The surface that this binder covers is a largely nonpolar patch where helices and β-strands of the target come together, with charged side chains set around the greasy ones. The target is an Arm DNA-binding domain-containing protein from Muribaculaceae, possibly one domain of a longer protein. Domains of this family are typically found in tyrosine recombinases, where they recognize arm-type DNA sites. The binder is a nanobody, a single antibody domain that makes contact mainly through three loops, CDR1, CDR2 and CDR3. All structures here are computed, and each mutation's effect is inferred by comparing a prediction model's interface scores, not by measurement.

Target sequence: MSKSTLKIRFFLRRNHVYADGTCCIMTRITINGENTNFSSKLNVNPKLWDTKQGKVSGKSKVATELNGLMSDMESSIRQMYFDSTTVRDSRYSLKK
Starting nanobody: QVQLQESGGGLVQAGGSLRLSCAASGRTSSIFAMGWFRQAPGKEREFVAAILDGSDFTKYVDSVKGRFTISRDNSKNTVYLEMNSLKPEDTAVYYCGALGPYGPRPGRRDDYNYWGQGTQVTVSS

Structure prediction before any mutation:
């Protein structure tokens, strides 16, 4: 299997700020160059966001907790992708 | 808080099909994933299938791959489990569950915060 690529990045939806000053953390999945975005359902103060690394800055309690949750989400998504690409079952909707 | 209501269970002959539905209500905007679990008498509740909110990513236990399909109708906050080629071993109470982002492992029973009442599926030989 030589042609399947999967990238997972997190980014903020900065064009909408909630009343508490936070932004939604979005999940971007790229499969063979094609992007799909959906909400992680997590929010963070945009001043804490490291855009280059796609994670919460620093070692604070907030950073540790949110970065850990995002890591767990990424692992879950990778397992779903791996299971779908190693099983010949077109009913998995991971391709775009 | 989130309320879940299952439906569609029943008695079916081996080789037959059923479609389960799970309607979610309440604060559904916090749901990261929804899934189906099943519990046979004397056994632990076990994972069957899950689907992420807002995407087409799904997960299945190996024993149902190729026979069961999970899907979501976002306009109705409803998740379905289409069960085909049913076997007596599929007999169980099927529970719908939902998890938020603070336990984001859809295959992990302990990450689910909300459960329905269950619907019985009985497959006769």
């Amino acid at each position: 299997m030589s042609k399947s690529t999967l990238k997972i990045r997190f980014f903020l939806r900065r064009n909408h700020v909630y009343a508490d000053g936070t932004c939604c953390i979005m999940t971007r999945i790229t499969i063979n160059g094609e992007n799909t975005n959906f909400s992680s359902k997590l929010n963070v103060n945009p001043k804490l966001w490291d855009t280059k690394q796609g994670k919460v800055s620093g070692k604070s309690k907030v950073a540790t907790e949110l970065n850990g949750l995002m890591s767990d989400m990424e692992s879950s998504i990778r397992q779903m992708y791996f299971d779908s690409t190693t099983v010949r079952d077109s009913r998995y909707s991971l391709k775009k | 808080q989130v309320q879940l209501q299952e439906s569609g269970g029943g008695l079916v002959q081996a080789g037959g099909s059923l479609r389960l539905s799970c309607a979610a209500s309440g604060r559904t905007s916090s749901i990261f994933a929804m899934g189906w679990f099943r519990q046979a008498p004397g056994k632990e509740r076990e994972f069957v299938a899950a689907i992420l909110d807002g995407s087409d990513f799904t997960k299945y236990v190996d024993s149902v791959k190729g026979r069961f399909t999970i899907s979501r109708d976002n306009s109705k906050n409803t998740v379905y489990l289409e069960m085909n080629s049913l076997k007596p071993e599929d007999t169980a109470v099927y529970y719908c569950g939902a998890l938020g982002p603070y336990g984001p492992r859809p295959g992990r029973r302990d990450d689910y915060n909300y459960w329905g009442q269950g619907t019985q599926v009985t497959v006769s030989s």

Residues are numbered sequentially along each chain, not by an antibody scheme. In the starting model, the binder's F32 (CDR1) lies against S40, K41 and M73 of the target. In CDR2, D53 forms a salt bridge with K41, L52 and S55 meet F38, F57 reaches I29, I77, M80 and L94, and K59 pairs with D83. CDR3 adds P101 and Y102 near L42, P104 on D72 and M73, and P106 on M80. This nanobody is the first template; each variant is compared with the template current at that point.

The first variant carries T58→M in CDR2 and Y102→W in CDR3. Together they are predicted to impair binding severely. In the template, T58 only grazes M80 and Y92 of the target, while Y102 rests on L42 and L69. With both mutations the model finds no dependable placement for the binder, so no new contacts can be read. Both side chains become bulkier, which may be hard to fit, but the pair cannot be separated. The template stays.

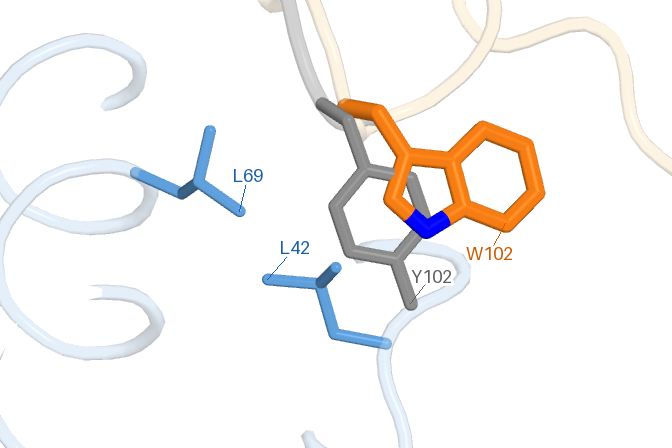
Y102→W near L42 and L69 of the target, with the old side chain in gray, the new one in orange and the target's residues in blue. Each close-up shows one of several predicted models, with close polar atoms joined by dashes; some don't hold up in repeat predictions, and the text doesn't count them.

The next variant combines R105→L and P106→F, neighbors in CDR3. The modelled interaction gets much weaker. R105 has only a slight contact with the target's S76, whereas P106 sits on M80. The new pair leaves the binding pose uncertain. One plausible reason is that phenylalanine is larger and lacks proline's rigid ring, though the loss of arginine's charge could also matter. The template is unchanged.

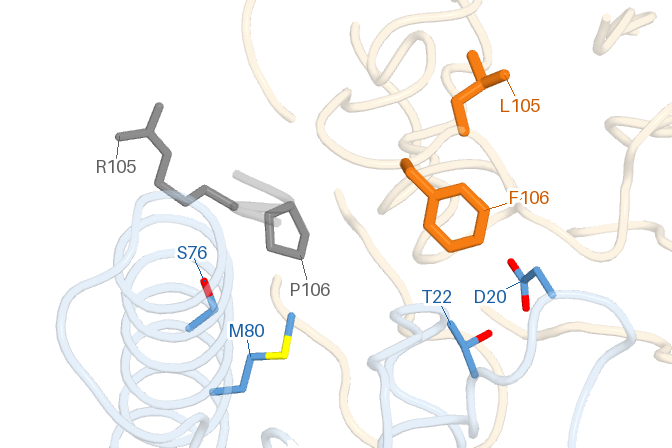
P106→F and R105→L, laid onto the template's pose, with D20, T22, S76 and M80 of the target.

S29→K in CDR1 and D56→E in CDR2 are tested together, and the pair is predicted to be harmless, with no real change either way. S29 starts with a faint contact to K41, and K29 makes a hydrogen bond to K41 through its backbone. D56 has a marginal contact with S93, which E56 does not keep. The bond belongs to the backbone, so it says little for the lysine side chain, and glutamate keeps aspartate's charge. With no gain, neither mutation is carried forward.

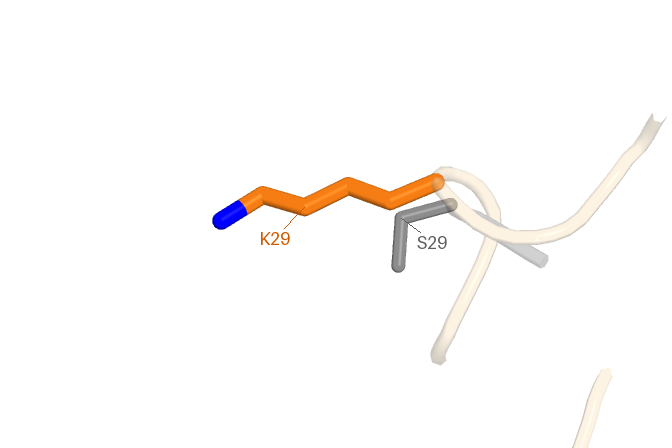
S29→K in CDR1, where no target residue is close enough to be drawn.

P104→V and R105→S come next, both in CDR3. They are predicted to diminish binding greatly. P104 packs against D72 and M73, and its backbone hydrogen-bonds to S76; R105 adds little more than a light touch on S76. The variant has no trustworthy pose. Valine is still nonpolar, so greasiness alone does not seem to be enough here; the loss of proline's rigidity may contribute, as may the lost arginine. The template stays.

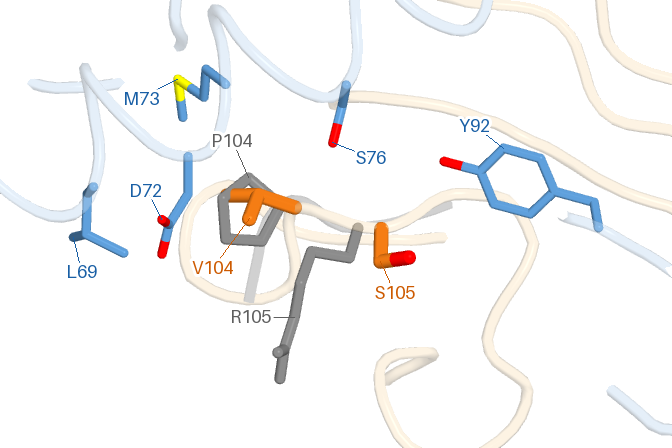
P104→V and R105→S, with L69, D72, M73, S76 and Y92 of the target.

A variant with P101→T and Y102→M changes two adjacent CDR3 residues. It is predicted to weaken binding by a wide margin. P101 covers K41 and L42, and Y102 covers L42 and L69, so both touch the same part of the target. The model cannot place the altered loop with confidence. Threonine is more polar than proline, and methionine lacks tyrosine's aromatic ring; either change could hurt. Neither is kept.

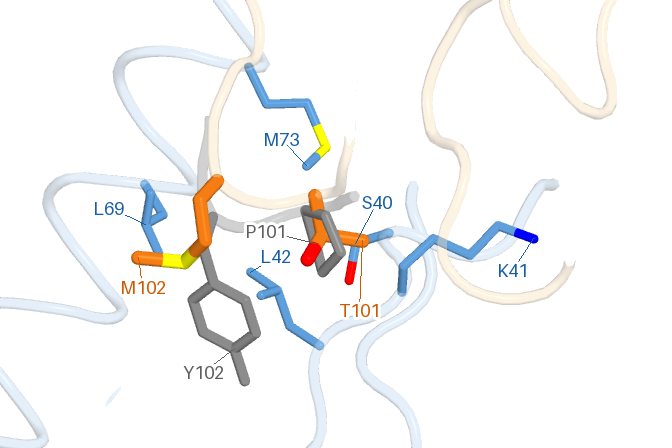
P101→T and Y102→M, with S40, K41, L42, L69 and M73 of the target.

S29→W in CDR1 is paired with D53→F in CDR2. The two are predicted to be strongly harmful. D53 is the template's acidic partner for K41, and S29 lies at the edge of the same lysine. Phenylalanine has no charge with which to replace that salt bridge, a likely part of the loss, although the bulky tryptophan may share the blame. The binding arrangement is no longer well defined, and the template stands.

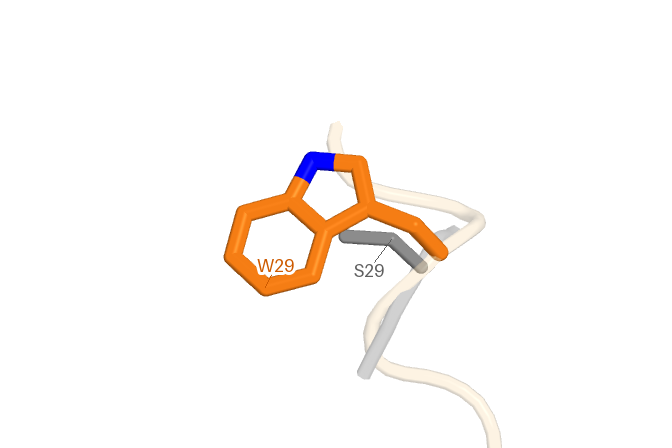
S29→W, laid onto the template's pose, where no target residue is close enough to be drawn.

T58→F in CDR2 and P101→E in CDR3 form the next pair. Binding is predicted to be badly impaired. T58 contributes only a light contact with M80 and Y92, while P101 packs on K41 and L42. A glutamate might be expected to suit K41, but it would also bring charge to nonpolar L42, and phenylalanine is much larger than threonine. Without a reliable pose, the contacts cannot settle which matters more. The template is retained.

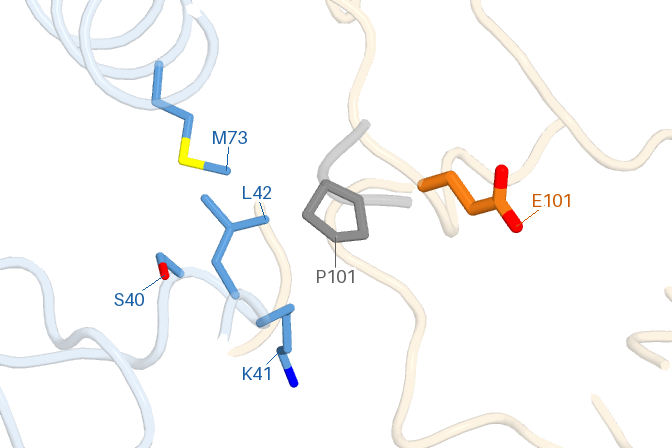
P101→E, laid onto the template's pose, with S40, K41, L42 and M73 of the target.

L52→I and D53→Y sit side by side in CDR2. This variant, too, is predicted to bind far more weakly. L52 packs on F38 and M80, and D53 holds K41 by charge and contact. Isoleucine is close to leucine in size and greasiness, whereas tyrosine gives up the negative charge, so the second mutation looks the likelier cause. That remains an inference, since the two are never separated. The template does not change.

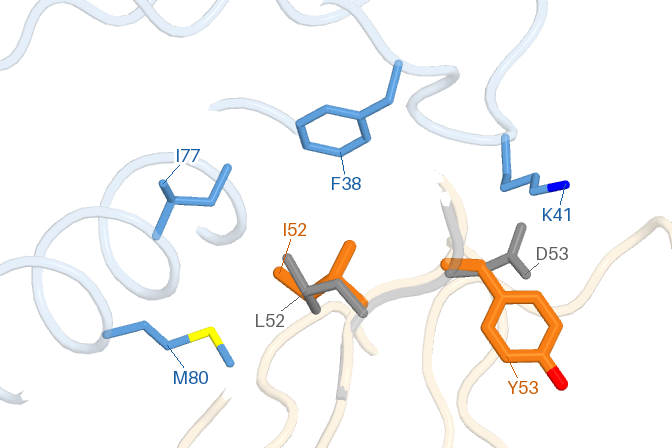
L52→I and D53→Y, with F38, K41, I77 and M80 of the target.

P101→W and Y102→F return to the tip of CDR3. The modelled interaction becomes much weaker. The original residues share L42, with P101 also on K41 and Y102 also on L69. Phenylalanine differs from tyrosine only by a hydroxyl group, while tryptophan is far bulkier than proline, so crowding at position 101 is a reasonable suspicion. The pose is too uncertain to confirm it, and the template is kept.

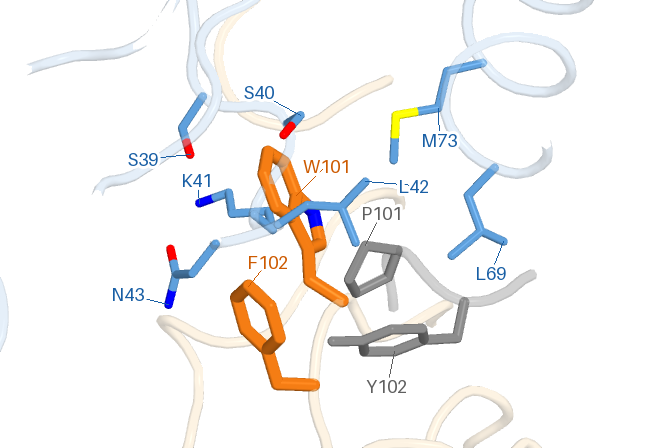
P101→W and Y102→F, laid onto the template's pose, with S39, S40, K41, L42, N43, L69 and M73 of the target.

F32→I in CDR1 is combined with P106→F in CDR3. The result is predicted to be severely harmful. F32 lies flat-ringed and greasy among S40, K41 and M73, and P106 touches M80. Isoleucine stays nonpolar but loses the aromatic ring. P106→F also appeared in the earlier failed pair with R105→L, so it may be at fault in both. The model again gives no firm pose, and the template stays.

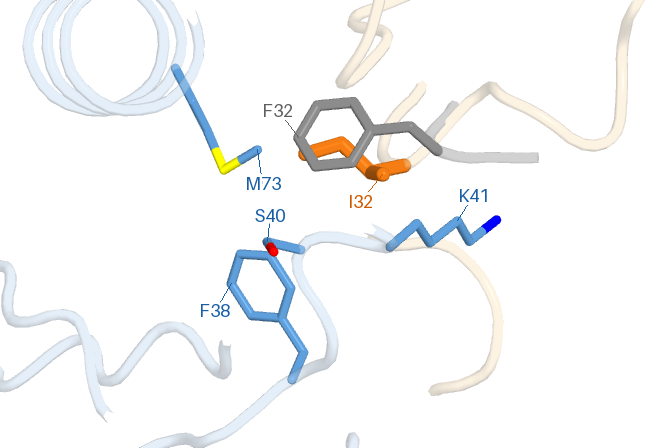
F32→I, with F38, S40, K41 and M73 of the target.

F32→W and Y102→R change the same CDR1 position and the tip of CDR3. The pair is predicted to improve binding clearly. W32 keeps the packing on S40, K41 and M73 with a larger aromatic surface. R102 gives up L42 but still packs on L69, which P104 now meets as well. Arginine's long side chain can offer nonpolar contact despite its charge. The credit belongs to the pair, and both mutations enter the new template.

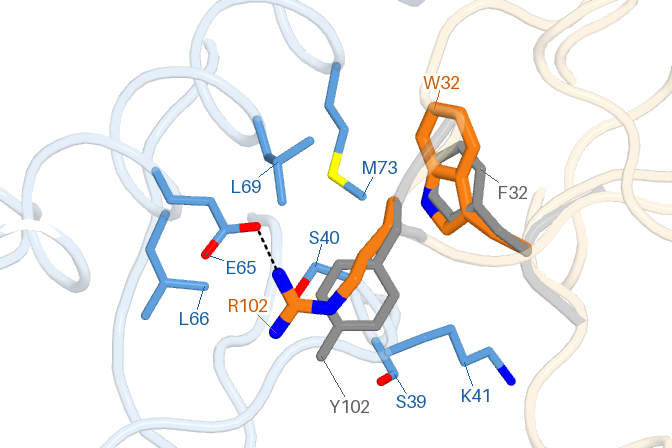
F32→W and Y102→R, with S39, S40, K41, E65, L66, L69 and M73 of the target.

On this template, P106→A and R109→V are tried in CDR3. They are predicted to impair binding heavily. P106 packs on M80, and R109 has no lasting contact with the target. Alanine is smaller and more flexible than proline, which may cost both contact and loop shape. R109→V removes a charge, and its share is unknown. The pose loses its certainty, and the template remains.

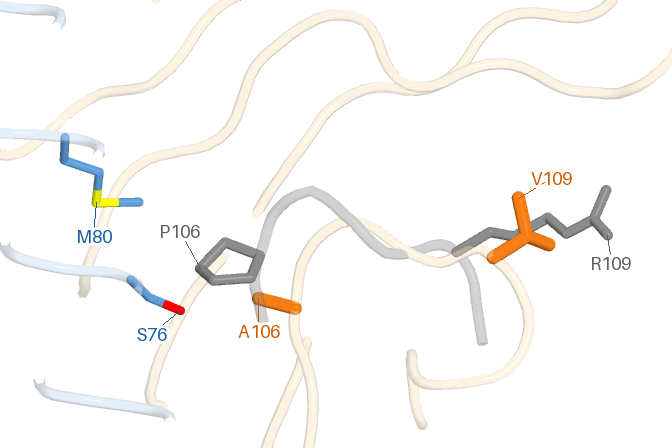
P106→A and R109→V, laid onto the template's pose, with S76 and M80 of the target.

G103→N and G107→L replace two CDR3 glycines. The variant is predicted to bind much more weakly. Neither glycine has a steady contact beforehand. L107 gains packing on Q79 and D83 and a backbone hydrogen bond to Q79, while N103 just reaches S76. Yet the whole pose shifts, and W32 loses its packing on S40 and K41. The new local contacts may not repay that loss. The template is not updated.

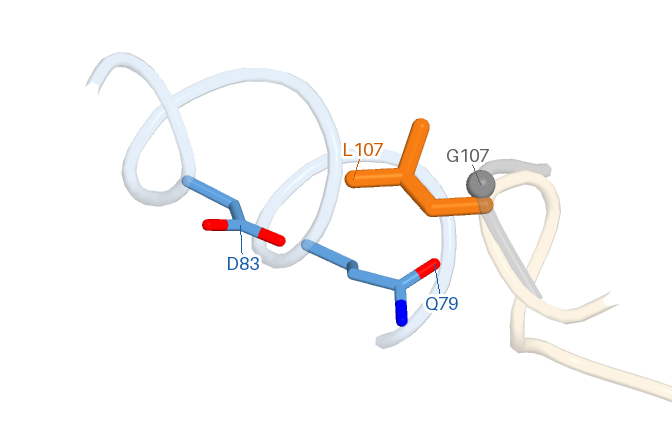
G107→L beside Q79 and D83 of the target, with the template laid onto the variant's pose.

S30→D in CDR1 and S55→D in CDR2 each add a negative charge. Together they are predicted to be very harmful. The listed contacts barely move: D30 still grazes K41, as S30 does, and D55 still packs on F38. Contacts alone therefore do not explain the drop. A charge placed against the nonpolar ring of F38 is one possible cost. Both serines stay.

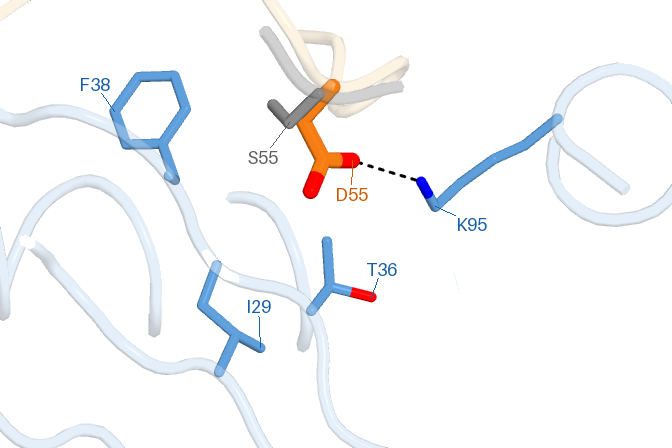
S55→D, with I29, T36, F38 and K95 of the target.

P101→D and P104→L alter two CDR3 prolines. Binding is predicted to suffer greatly. P101 packs on K41 and L42; P104 packs on L69, D72 and M73 and hydrogen-bonds to S76 through its backbone. Both rigid rings disappear at once, a plausible cause, and no well-supported pose remains. Which proline matters more cannot be told. The template holds.

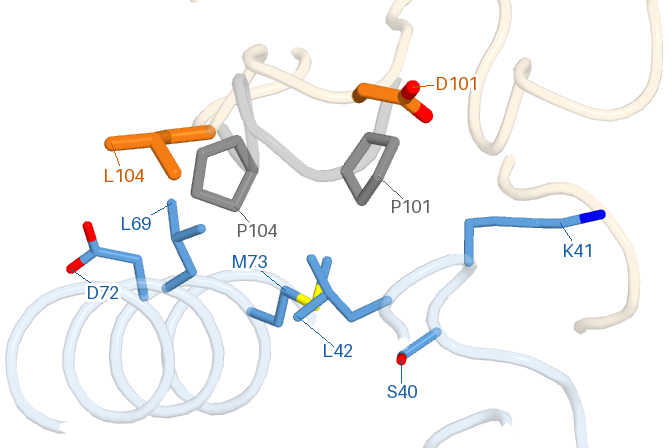
P104→L and P101→D, laid onto the template's pose, with S40, K41, L42, L69, D72 and M73 of the target.

G107→L is tried again, now with D111→A, also in CDR3. The modelled interaction gets plainly stronger. L107 packs on Q79, where G107 had no side chain to offer, while position 111 has no steady contact before or after. Elsewhere, R105 gains a salt bridge with D72 and L52 reaches I77, though P104 loses L69 and P106 loses M80. The backbone hydrogen bond to K41 passes from S29 to the binder's I31. Both mutations are carried forward, their separate shares unknown.

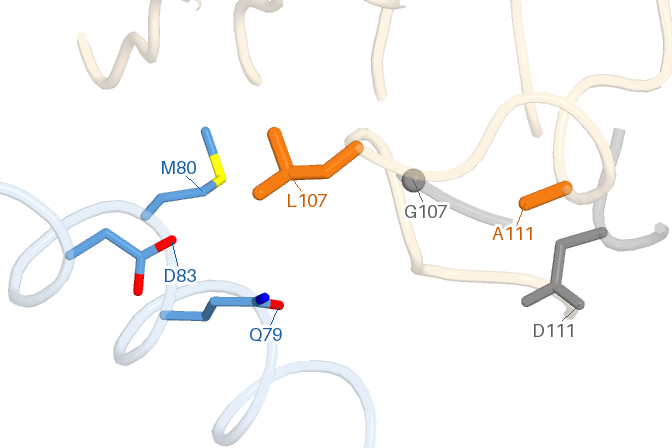
G107→L and D111→A, with Q79, M80 and D83 of the target.

F57→M in CDR2 and P101→G in CDR3 are tested on this newer template. They are predicted to weaken binding drastically. F57 packs on I29, I77, M80 and Y81, and P101 on K41 and L42. Methionine is nonpolar but not aromatic, and glycine removes a rigid side chain altogether. Either loss could unsettle the pose, which the model no longer resolves. The template is left as it is.

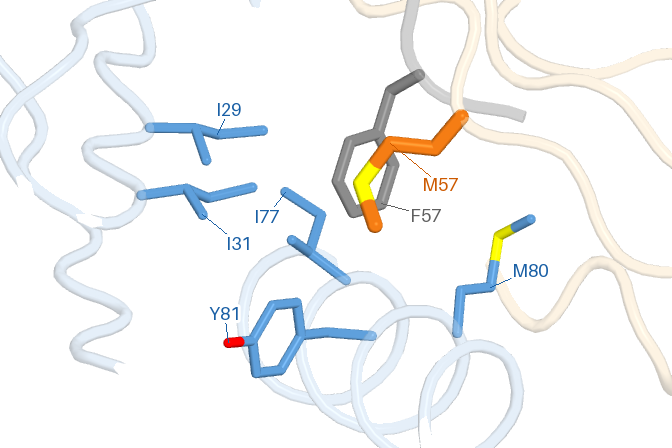
F57→M, with I29, I31, I77, M80 and Y81 of the target.

The best design overall is therefore the template carrying F32→W, Y102→R, G107→L and D111→A, with a confident modelled interface and a large predicted gain over the starting nanobody.

Best design: QVQLQESGGGLVQAGGSLRLSCAASGRTSSIWAMGWFRQAPGKEREFVAAILDGSDFTKYVDSVKGRFTISRDNSKNTVYLEMNSLKPEDTAVYYCGALGPRGPRPLRRDAYNYWGQGTQVTVSS

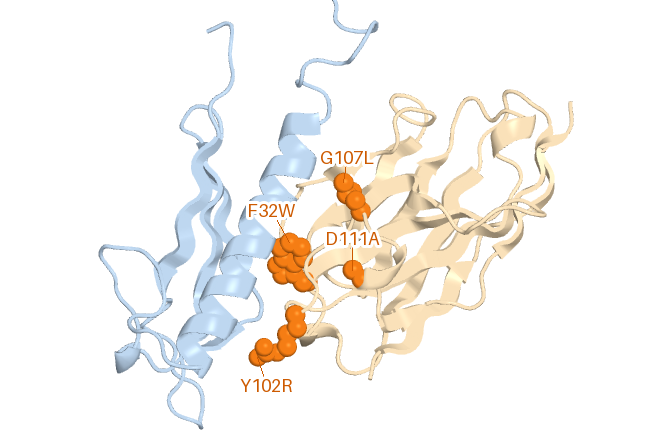
The whole complex, with the target in pale blue, the binder in pale orange and the side chains that differ from the start as orange spheres.

For this target, the predictions favor a nonpolar core framed by well-placed charges. Near S40, K41 and M73, they favor an aromatic side chain at position 32: F and W both serve, while I fails in company with P106→F. An acid at 53 suits K41, and both uncharged aromatic replacements fail, though always beside another mutation. L52 and F57 supply the greasy contacts to F38, I77 and M80, and S55 is best left small and uncharged. K59 pairs with D83 but is never tested.

In CDR3, prolines at 101, 104 and 106 look worth keeping. Every replacement tried there fails, whether small, bulky, polar or greasy, although each has a partner that may share the blame. Arginine at 102 works alongside W32, whereas W, M and F at 102 fail in other pairings. R105 is worth retaining for its modelled salt bridge with D72. Leucine at 107 can cover Q79, but it succeeds with D111→A and not with G103→N, so N103 is a suspect rather than a proven fault.

The predictions advise against bulk at 58 or 29, although the failures there also come in pairs. The milder S29→K with D56→E costs nothing and gains nothing. The broader lesson is to preserve the prolines and the K41 salt bridge, and to add nonpolar surface where a glycine leaves the target uncovered.